# Nanobody substitutions against a Novosphingobium monooxygenase

The target is antibiotic biosynthesis monooxygenase from Novosphingobium.

Target sequence: MPIAIVGQFRIPVENLAAARPLMIAVIQASRAEAGCIEYNYAEDLLDPGLIRVSEIWESREHLAAHFKSAHMQRWIAERADLGLSSRQVTGFAAERGEPL

Starting nanobody, numbered sequentially: QVQLQESGGGLVQAGGSLRLSCAASGGTISRYTMGWFRQAPGKEREFVAASNWFIGYTYYADSVRGRFTISRDNAKNTVYLEMNSLKPEDTAVYYCAALRSNSSYSPQPSEYDFWGQGTQVTVSS

Computed backbone of the complex, before any changes:
């Protein structure tokens, strides 16, 4: 059963320049993982510092393995140092959709 | 908002066991990643265990793996930490915490949104 992830977090605006290369690195590494269908962080155009999250994983097991990966454990430590706050992330078990 | 209350702490001899409870109200534990943290005097709060039952994964700090077990009772809206083979270095205030996500994990205290007041565990040699 695929898992869709929708969420957000904040990075203090003064830390965005330092955060961007680190976010790029974890996105690239996550997209290379087995079972990663989509992995995206996007800066919100109207709210500086707000990062929108969307991910799609083939299974719960792939998502669990993602959290054990070295690149994700590194990112979790890095984002704490960058002052990440207000993180809200929701997973949905979903059937594969069709294009509209 | 969810409120968390720990209980079950106390004094125990090294090698002994305790079970901590974290009763939740104002929200259901199944909507959160639930974690246990601890803080010894003069030290920073450190990760002990976390579980997310929607995705079905559980994590333990290396120092407690094999000795501690996190579990839950959904009917009682309660999370437990079963602590076996306790050592003097396990002495700390233990905190229950909730991360606002049904699908995420973090060992970082700064990512957890709701916290209990803590319960003291003291392990004598």

All structures and outcomes here come from computed predictions, not measurements.

## CDR3 and its neighbours in CDR2

The first design changes binder Pro107, which rests against the target's helical Ile76, to Asn. With this installed, the nanobody is predicted to be a superior binder, and it becomes the incumbent. Asn107 only grazes target Gln73 and Ile76, but binder Tyr105 now reaches Ile76, perhaps because the loop is freer without proline.

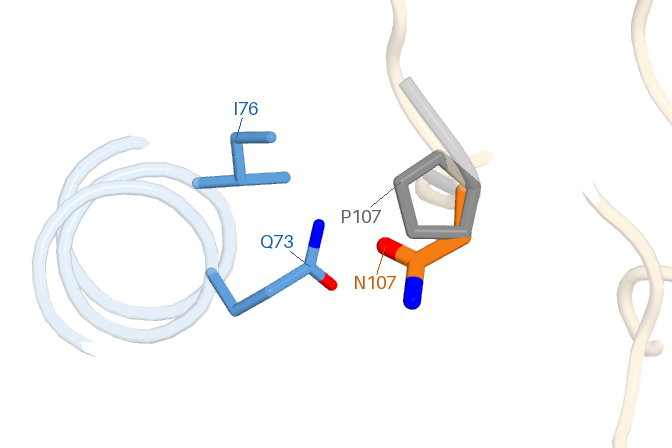
Pro107 to Asn near target Gln73 and Ile76, with the old side chain gray, the new one orange and target residues blue. Only one of the repeated predictions is pictured each time, with dashes for its possible hydrogen bonds; the text follows the consensus of the predictions, so the two can differ.

Next come Ser104 to Trp and Glu111 to Asp. The serine touches target Phe67 and hydrogen-bonds to Arg87, while the glutamate forms salt bridges with target Arg79 and Arg87 and touches Leu84. The modelled complex is far less stable, with no reliable pose. Tryptophan may be too bulky, or aspartate too short.

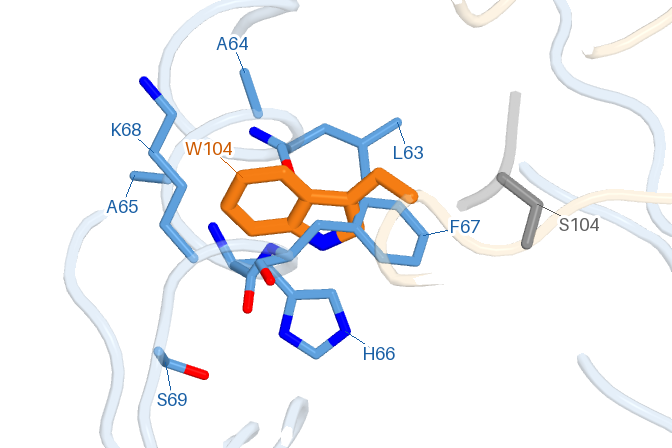
Ser104 to Trp, overlaid on the earlier pose, beside target residues Leu63 through Ser69.

Tyr105 to Leu is paired with Ser106 to Gly. The tyrosine lies against target Phe67 and Ile76, and the serine skims Ile76 and Arg79. The predicted interaction is much weaker than the incumbent's, and the binder's placement is uncertain. Lost aromatic packing or a floppier loop could be responsible.

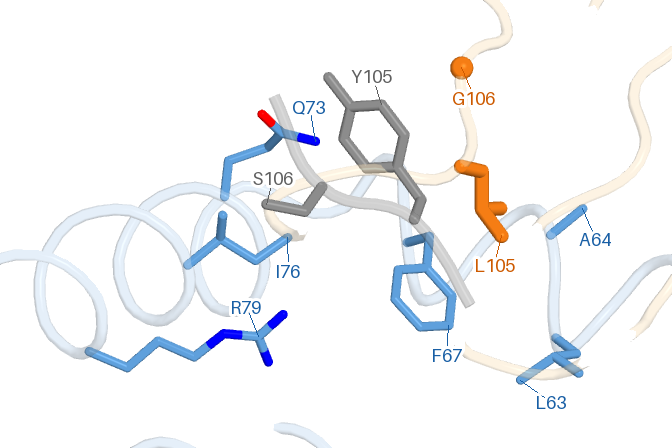
Tyr105 to Leu and Ser106 to Gly near target Phe67, Ile76 and Arg79.

In CDR2, Ile55 to Leu accompanies Tyr57 to Asn. The isoleucine contacts target Arg60 and Leu63, and the tyrosine contacts Ala64. This design is expected to be a markedly inferior binder and finds no clear pose. Either substitution might spoil the fit against this helical surface.

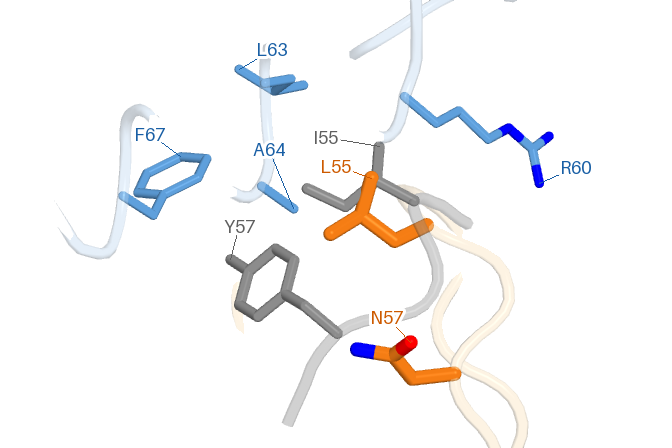
Ile55 to Leu and Tyr57 to Asn facing target Arg60, Leu63, Ala64 and Phe67.

## The target's strand and the surrounding surface

Ser101 to Tyr replaces a residue that sits against target Val89 and hydrogen-bonds to its backbone. The complex is computed to be far less stable. Tyr101 touches target Gln88 and Val89 but loses the hydrogen bond, although binder Ser103 picks one up to Val89. Binder Arg100 also leaves target Gln88, and Glu111 leaves Leu84, suggesting that the ring displaces the loop.

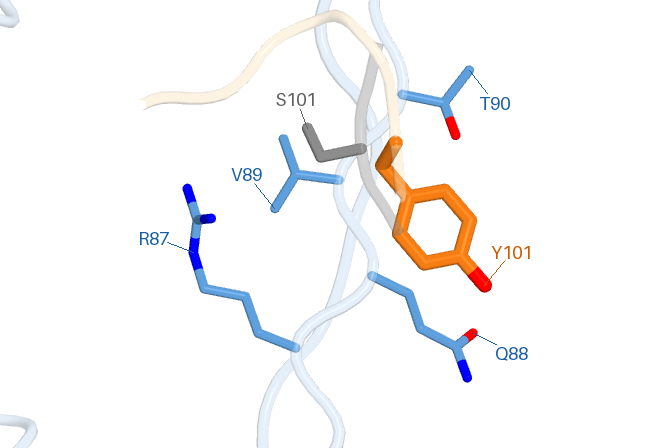
Ser101 to Tyr along target Arg87, Gln88, Val89 and Thr90.

Ser101 to Ile with Glu111 to Ser alters both the partner of target Val89 and the salt bridges to target Arg79 and Arg87. The modelled interaction falls well below the incumbent's, and no dependable pose emerges. Losing either the hydroxyl at 101 or the charge at 111 could explain it.

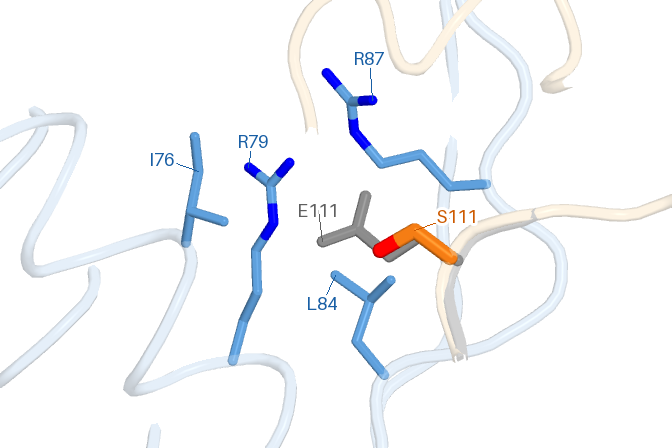
Glu111 to Ser, overlaid on the earlier pose, near target Ile76, Arg79, Leu84 and Arg87.

Phe54 to Met replaces a ring lying on the target's strand residues Ile3, Gly91 and Phe92, at a position with a backbone hydrogen bond to target Arg60. The prediction is a much poorer binder, with no settled orientation. Methionine is also hydrophobic, so the ring's flat, rigid shape probably matters.

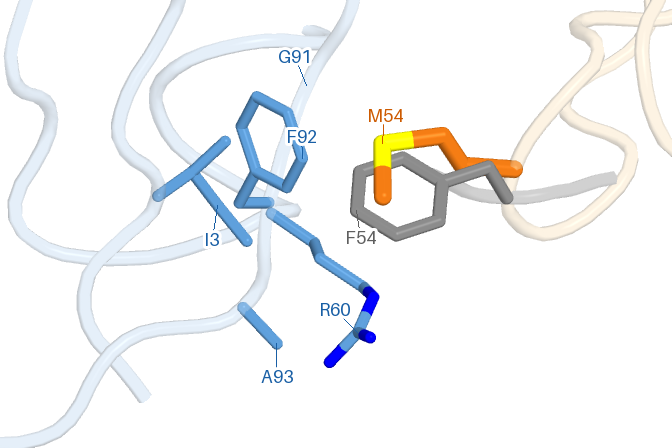
Phe54 to Met, overlaid on the earlier pose, among target Ile3, Arg60, Gly91, Phe92 and Ala93.

Ile55 to Tyr and Ser106 to Trp enlarge residues that respectively contact target Arg60 and Leu63 and brush target Ile76 and Arg79. Predicted stability drops sharply, and the complex has no trustworthy geometry. Crowding at either site is plausible.

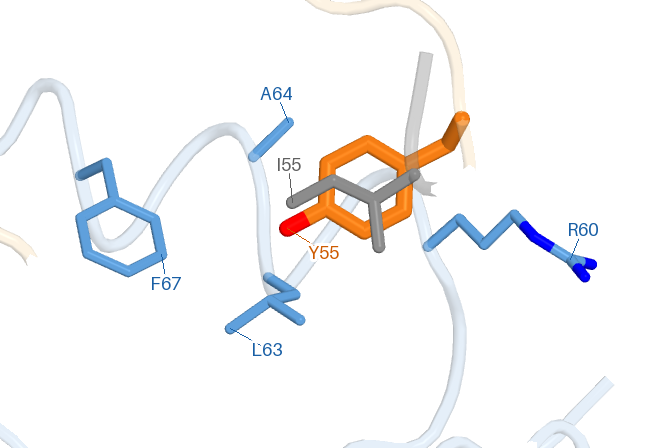
Ile55 to Tyr, overlaid on the earlier pose, beside target Arg60, Leu63, Ala64 and Phe67.

## Around the target's arginines

Glu111 to Gly removes the side chain that pairs with target Arg79 and Arg87 and touches Leu84. The interaction is predicted to be far weaker than the incumbent's, with no convincing pose. This lone substitution points to the glutamate as an anchor, consistent with the designs carrying Asp or Ser there.

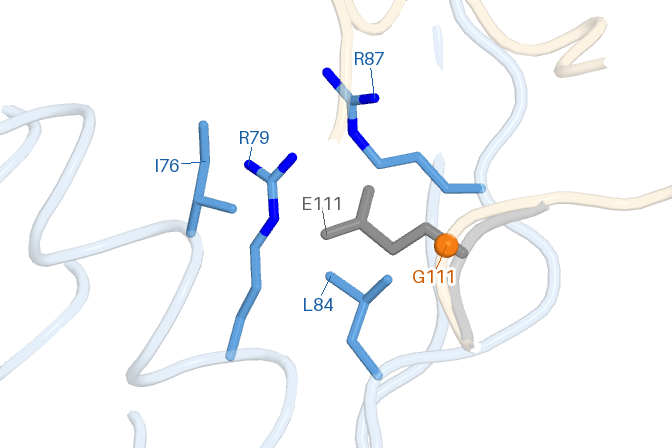
Glu111 to Gly, overlaid on the earlier pose, near target Ile76, Arg79, Leu84 and Arg87.

Tyr57 to Gly comes with Ser104 to Asp. The tyrosine rests on target Ala64, and the serine touches target Phe67 and hydrogen-bonds to Arg87. The result is a better predicted binder, and both substitutions join Asn107 in the incumbent.

Asp104 forms a salt bridge with target Arg87 and contacts Val89. Gly57 hardly meets target Ala64, but binder Thr58 gains a backbone hydrogen bond to target Lys68, and binder Tyr59 bonds to the Ala64 backbone and lies against Lys68. The charge pairing may help, as may a closer approach by CDR2 without the ring at 57, but neither substitution is tested alone.

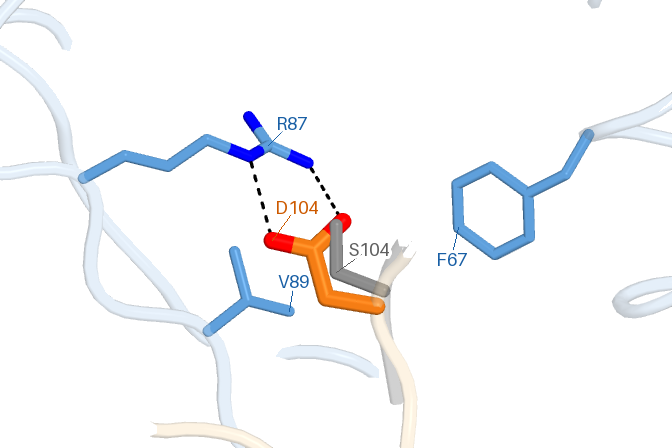
Ser104 to Asp beside target Phe67, Arg87 and Val89.

Arg100 to Trp changes a residue that now only skirts target Val89. The modelled complex is about equally stable, and the incumbent keeps Arg100. The tryptophan makes no lasting target contact, so this position seems peripheral.

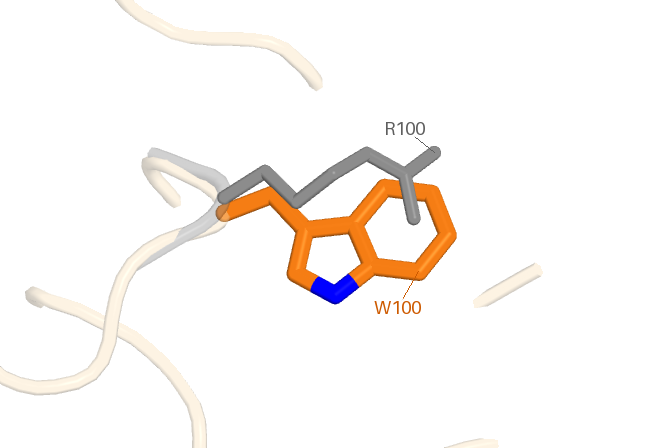
Arg100 to Trp, with no target residue close enough to be drawn.

## CDR2 and the target's helices

Phe54 to Arg replaces the ring that now contacts target Ile3, Arg60, Gly91, Phe92 and Ala93. The computed interaction is much weaker than the incumbent's, and the pose is unresolved. Like methionine, arginine lacks the ring, and it also brings positive charge to a largely nonpolar patch beside target Arg60.

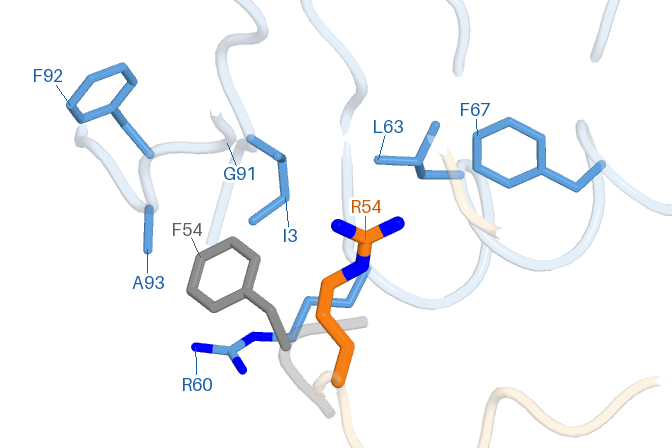
Phe54 to Arg, overlaid on the earlier pose, among target Ile3, Arg60, Gly91, Phe92 and Ala93.

Tyr59 to Ile is combined with Gln108 to Ile. The tyrosine hydrogen-bonds to the backbone of target Ala64 and lies against Phe67 and Lys68, while the glutamine touches target Ile76 and Ala80. The design is expected to bind far less well. Ile108 keeps the glutamine's partners, but Ile59 makes no steady contact, and binder Thr58 loses its bond to target Lys68. That makes position 59 the likelier cause, though the pair cannot prove it.

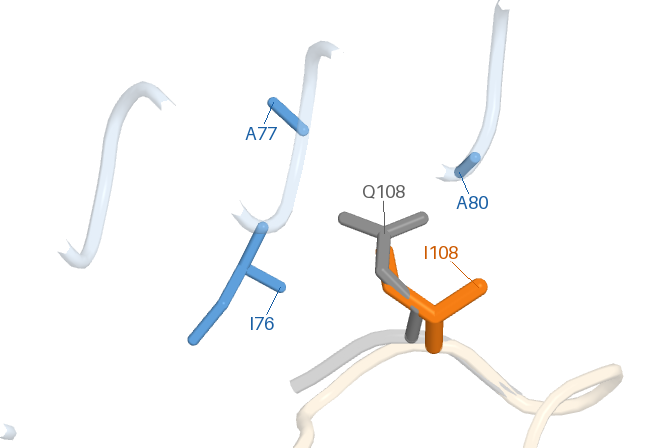
Gln108 to Ile beside target Ile76, Ala77 and Ala80.

Ser106 to Leu alters a residue in only light contact with target Ile76 and Arg79. The complex is predicted to be much less stable, and no firm pose appears. Such slight contacts do not explain the drop. Serine may help shape the loop, which would also fit the designs containing Gly or Trp here.

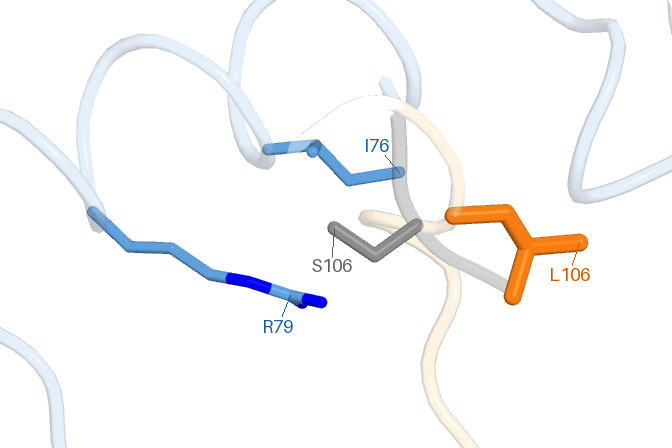
Ser106 to Leu, overlaid on the earlier pose, near target Ile76 and Arg79.

Tyr59 to Arg changes the partner of target Ala64, Phe67 and Lys68 on its own. The modelled interaction is far weaker than the incumbent's. Arg59 merely brushes target Phe67 and Gln73, while binder Thr58 releases target Lys68 and binder Tyr105 leaves target Ile76. Both losses also occur in the Ile59 design, suggesting that the tyrosine's ring and hydroxyl help seat the binder.

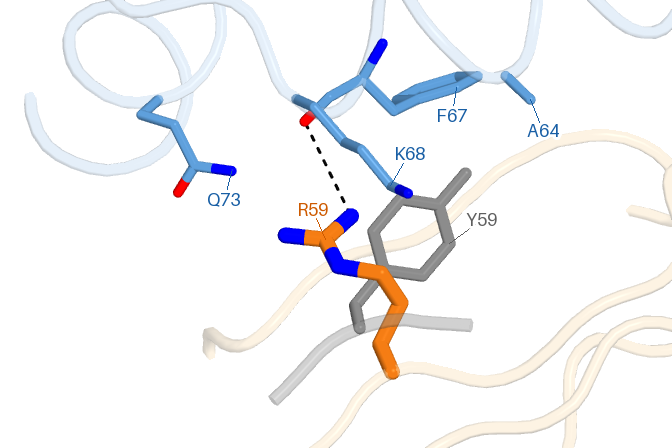
Tyr59 to Arg near target Ala64, Phe67, Lys68 and Gln73.

Ile55 to Leu, this time alone, reshapes a side chain that now contacts target Leu63, Ala64 and Phe67. The nanobody is predicted to be an inferior binder. Leu55 keeps Leu63 and Phe67 but loses Ala64. Binder Phe54 also leaves target Ala93, and binder Tyr59 loses its hydrogen bond to Ala64. Isoleucine's branching near the backbone may position CDR2 in a way that leucine, and perhaps tyrosine, cannot.

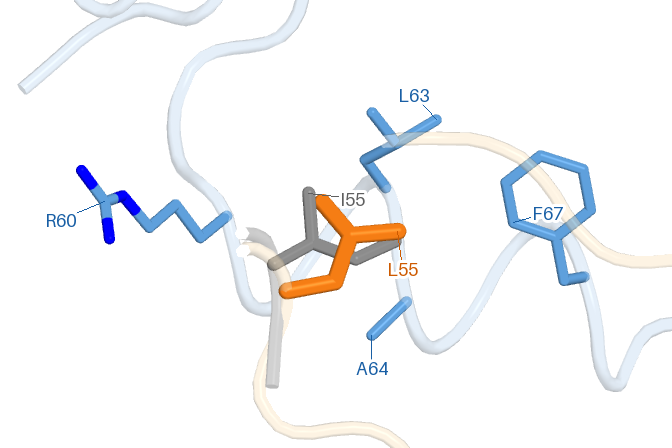
Ile55 to Leu facing target Arg60, Leu63, Ala64 and Phe67.

## The whole interface

The best design carries Tyr57 to Gly, Ser104 to Asp and Pro107 to Asn. It is predicted to bind far better than the starting nanobody, with a confidently modelled interface.

Final sequence: QVQLQESGGGLVQAGGSLRLSCAASGGTISRYTMGWFRQAPGKEREFVAASNWFIGGTYYADSVRGRFTISRDNAKNTVYLEMNSLKPEDTAVYYCAALRSNSDYSNQPSEYDFWGQGTQVTVSS

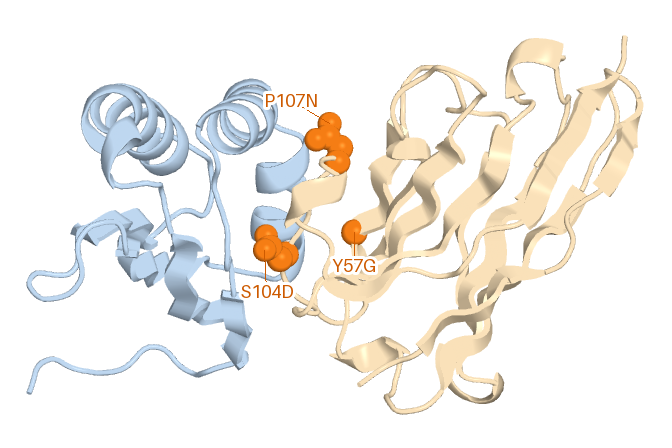
The final complex, with the target pale blue, the binder pale orange and the side chains that differ from the start as orange spheres.

In the binder's CDR2, the predictions favor an aromatic Phe54 on the target's strands, a β-branched Ile55 against target Leu63, Ala64 and Phe67, and Tyr59 bonding to target Ala64 while lying along Phe67 and Lys68. Glycine at 57 is favored in combination with Asp104.

In CDR3, they favor small hydroxyl side chains at 101 and 103, which bond to the backbone of target Val89 and Gly91. Acidic Asp104 meets target Arg87, and the longer Glu111 reaches both Arg79 and Arg87. Binder Tyr105 and Gln108 cover target Ile76, although neither is tested alone. Asparagine is preferred to proline at 107, and position 100 tolerates tryptophan without benefit.

The predictions argue against removing the rings at binder positions 54 and 59, swapping Ile55 even for leucine, enlarging Ser101 or Ser106, and stripping the acidic side chain from 111.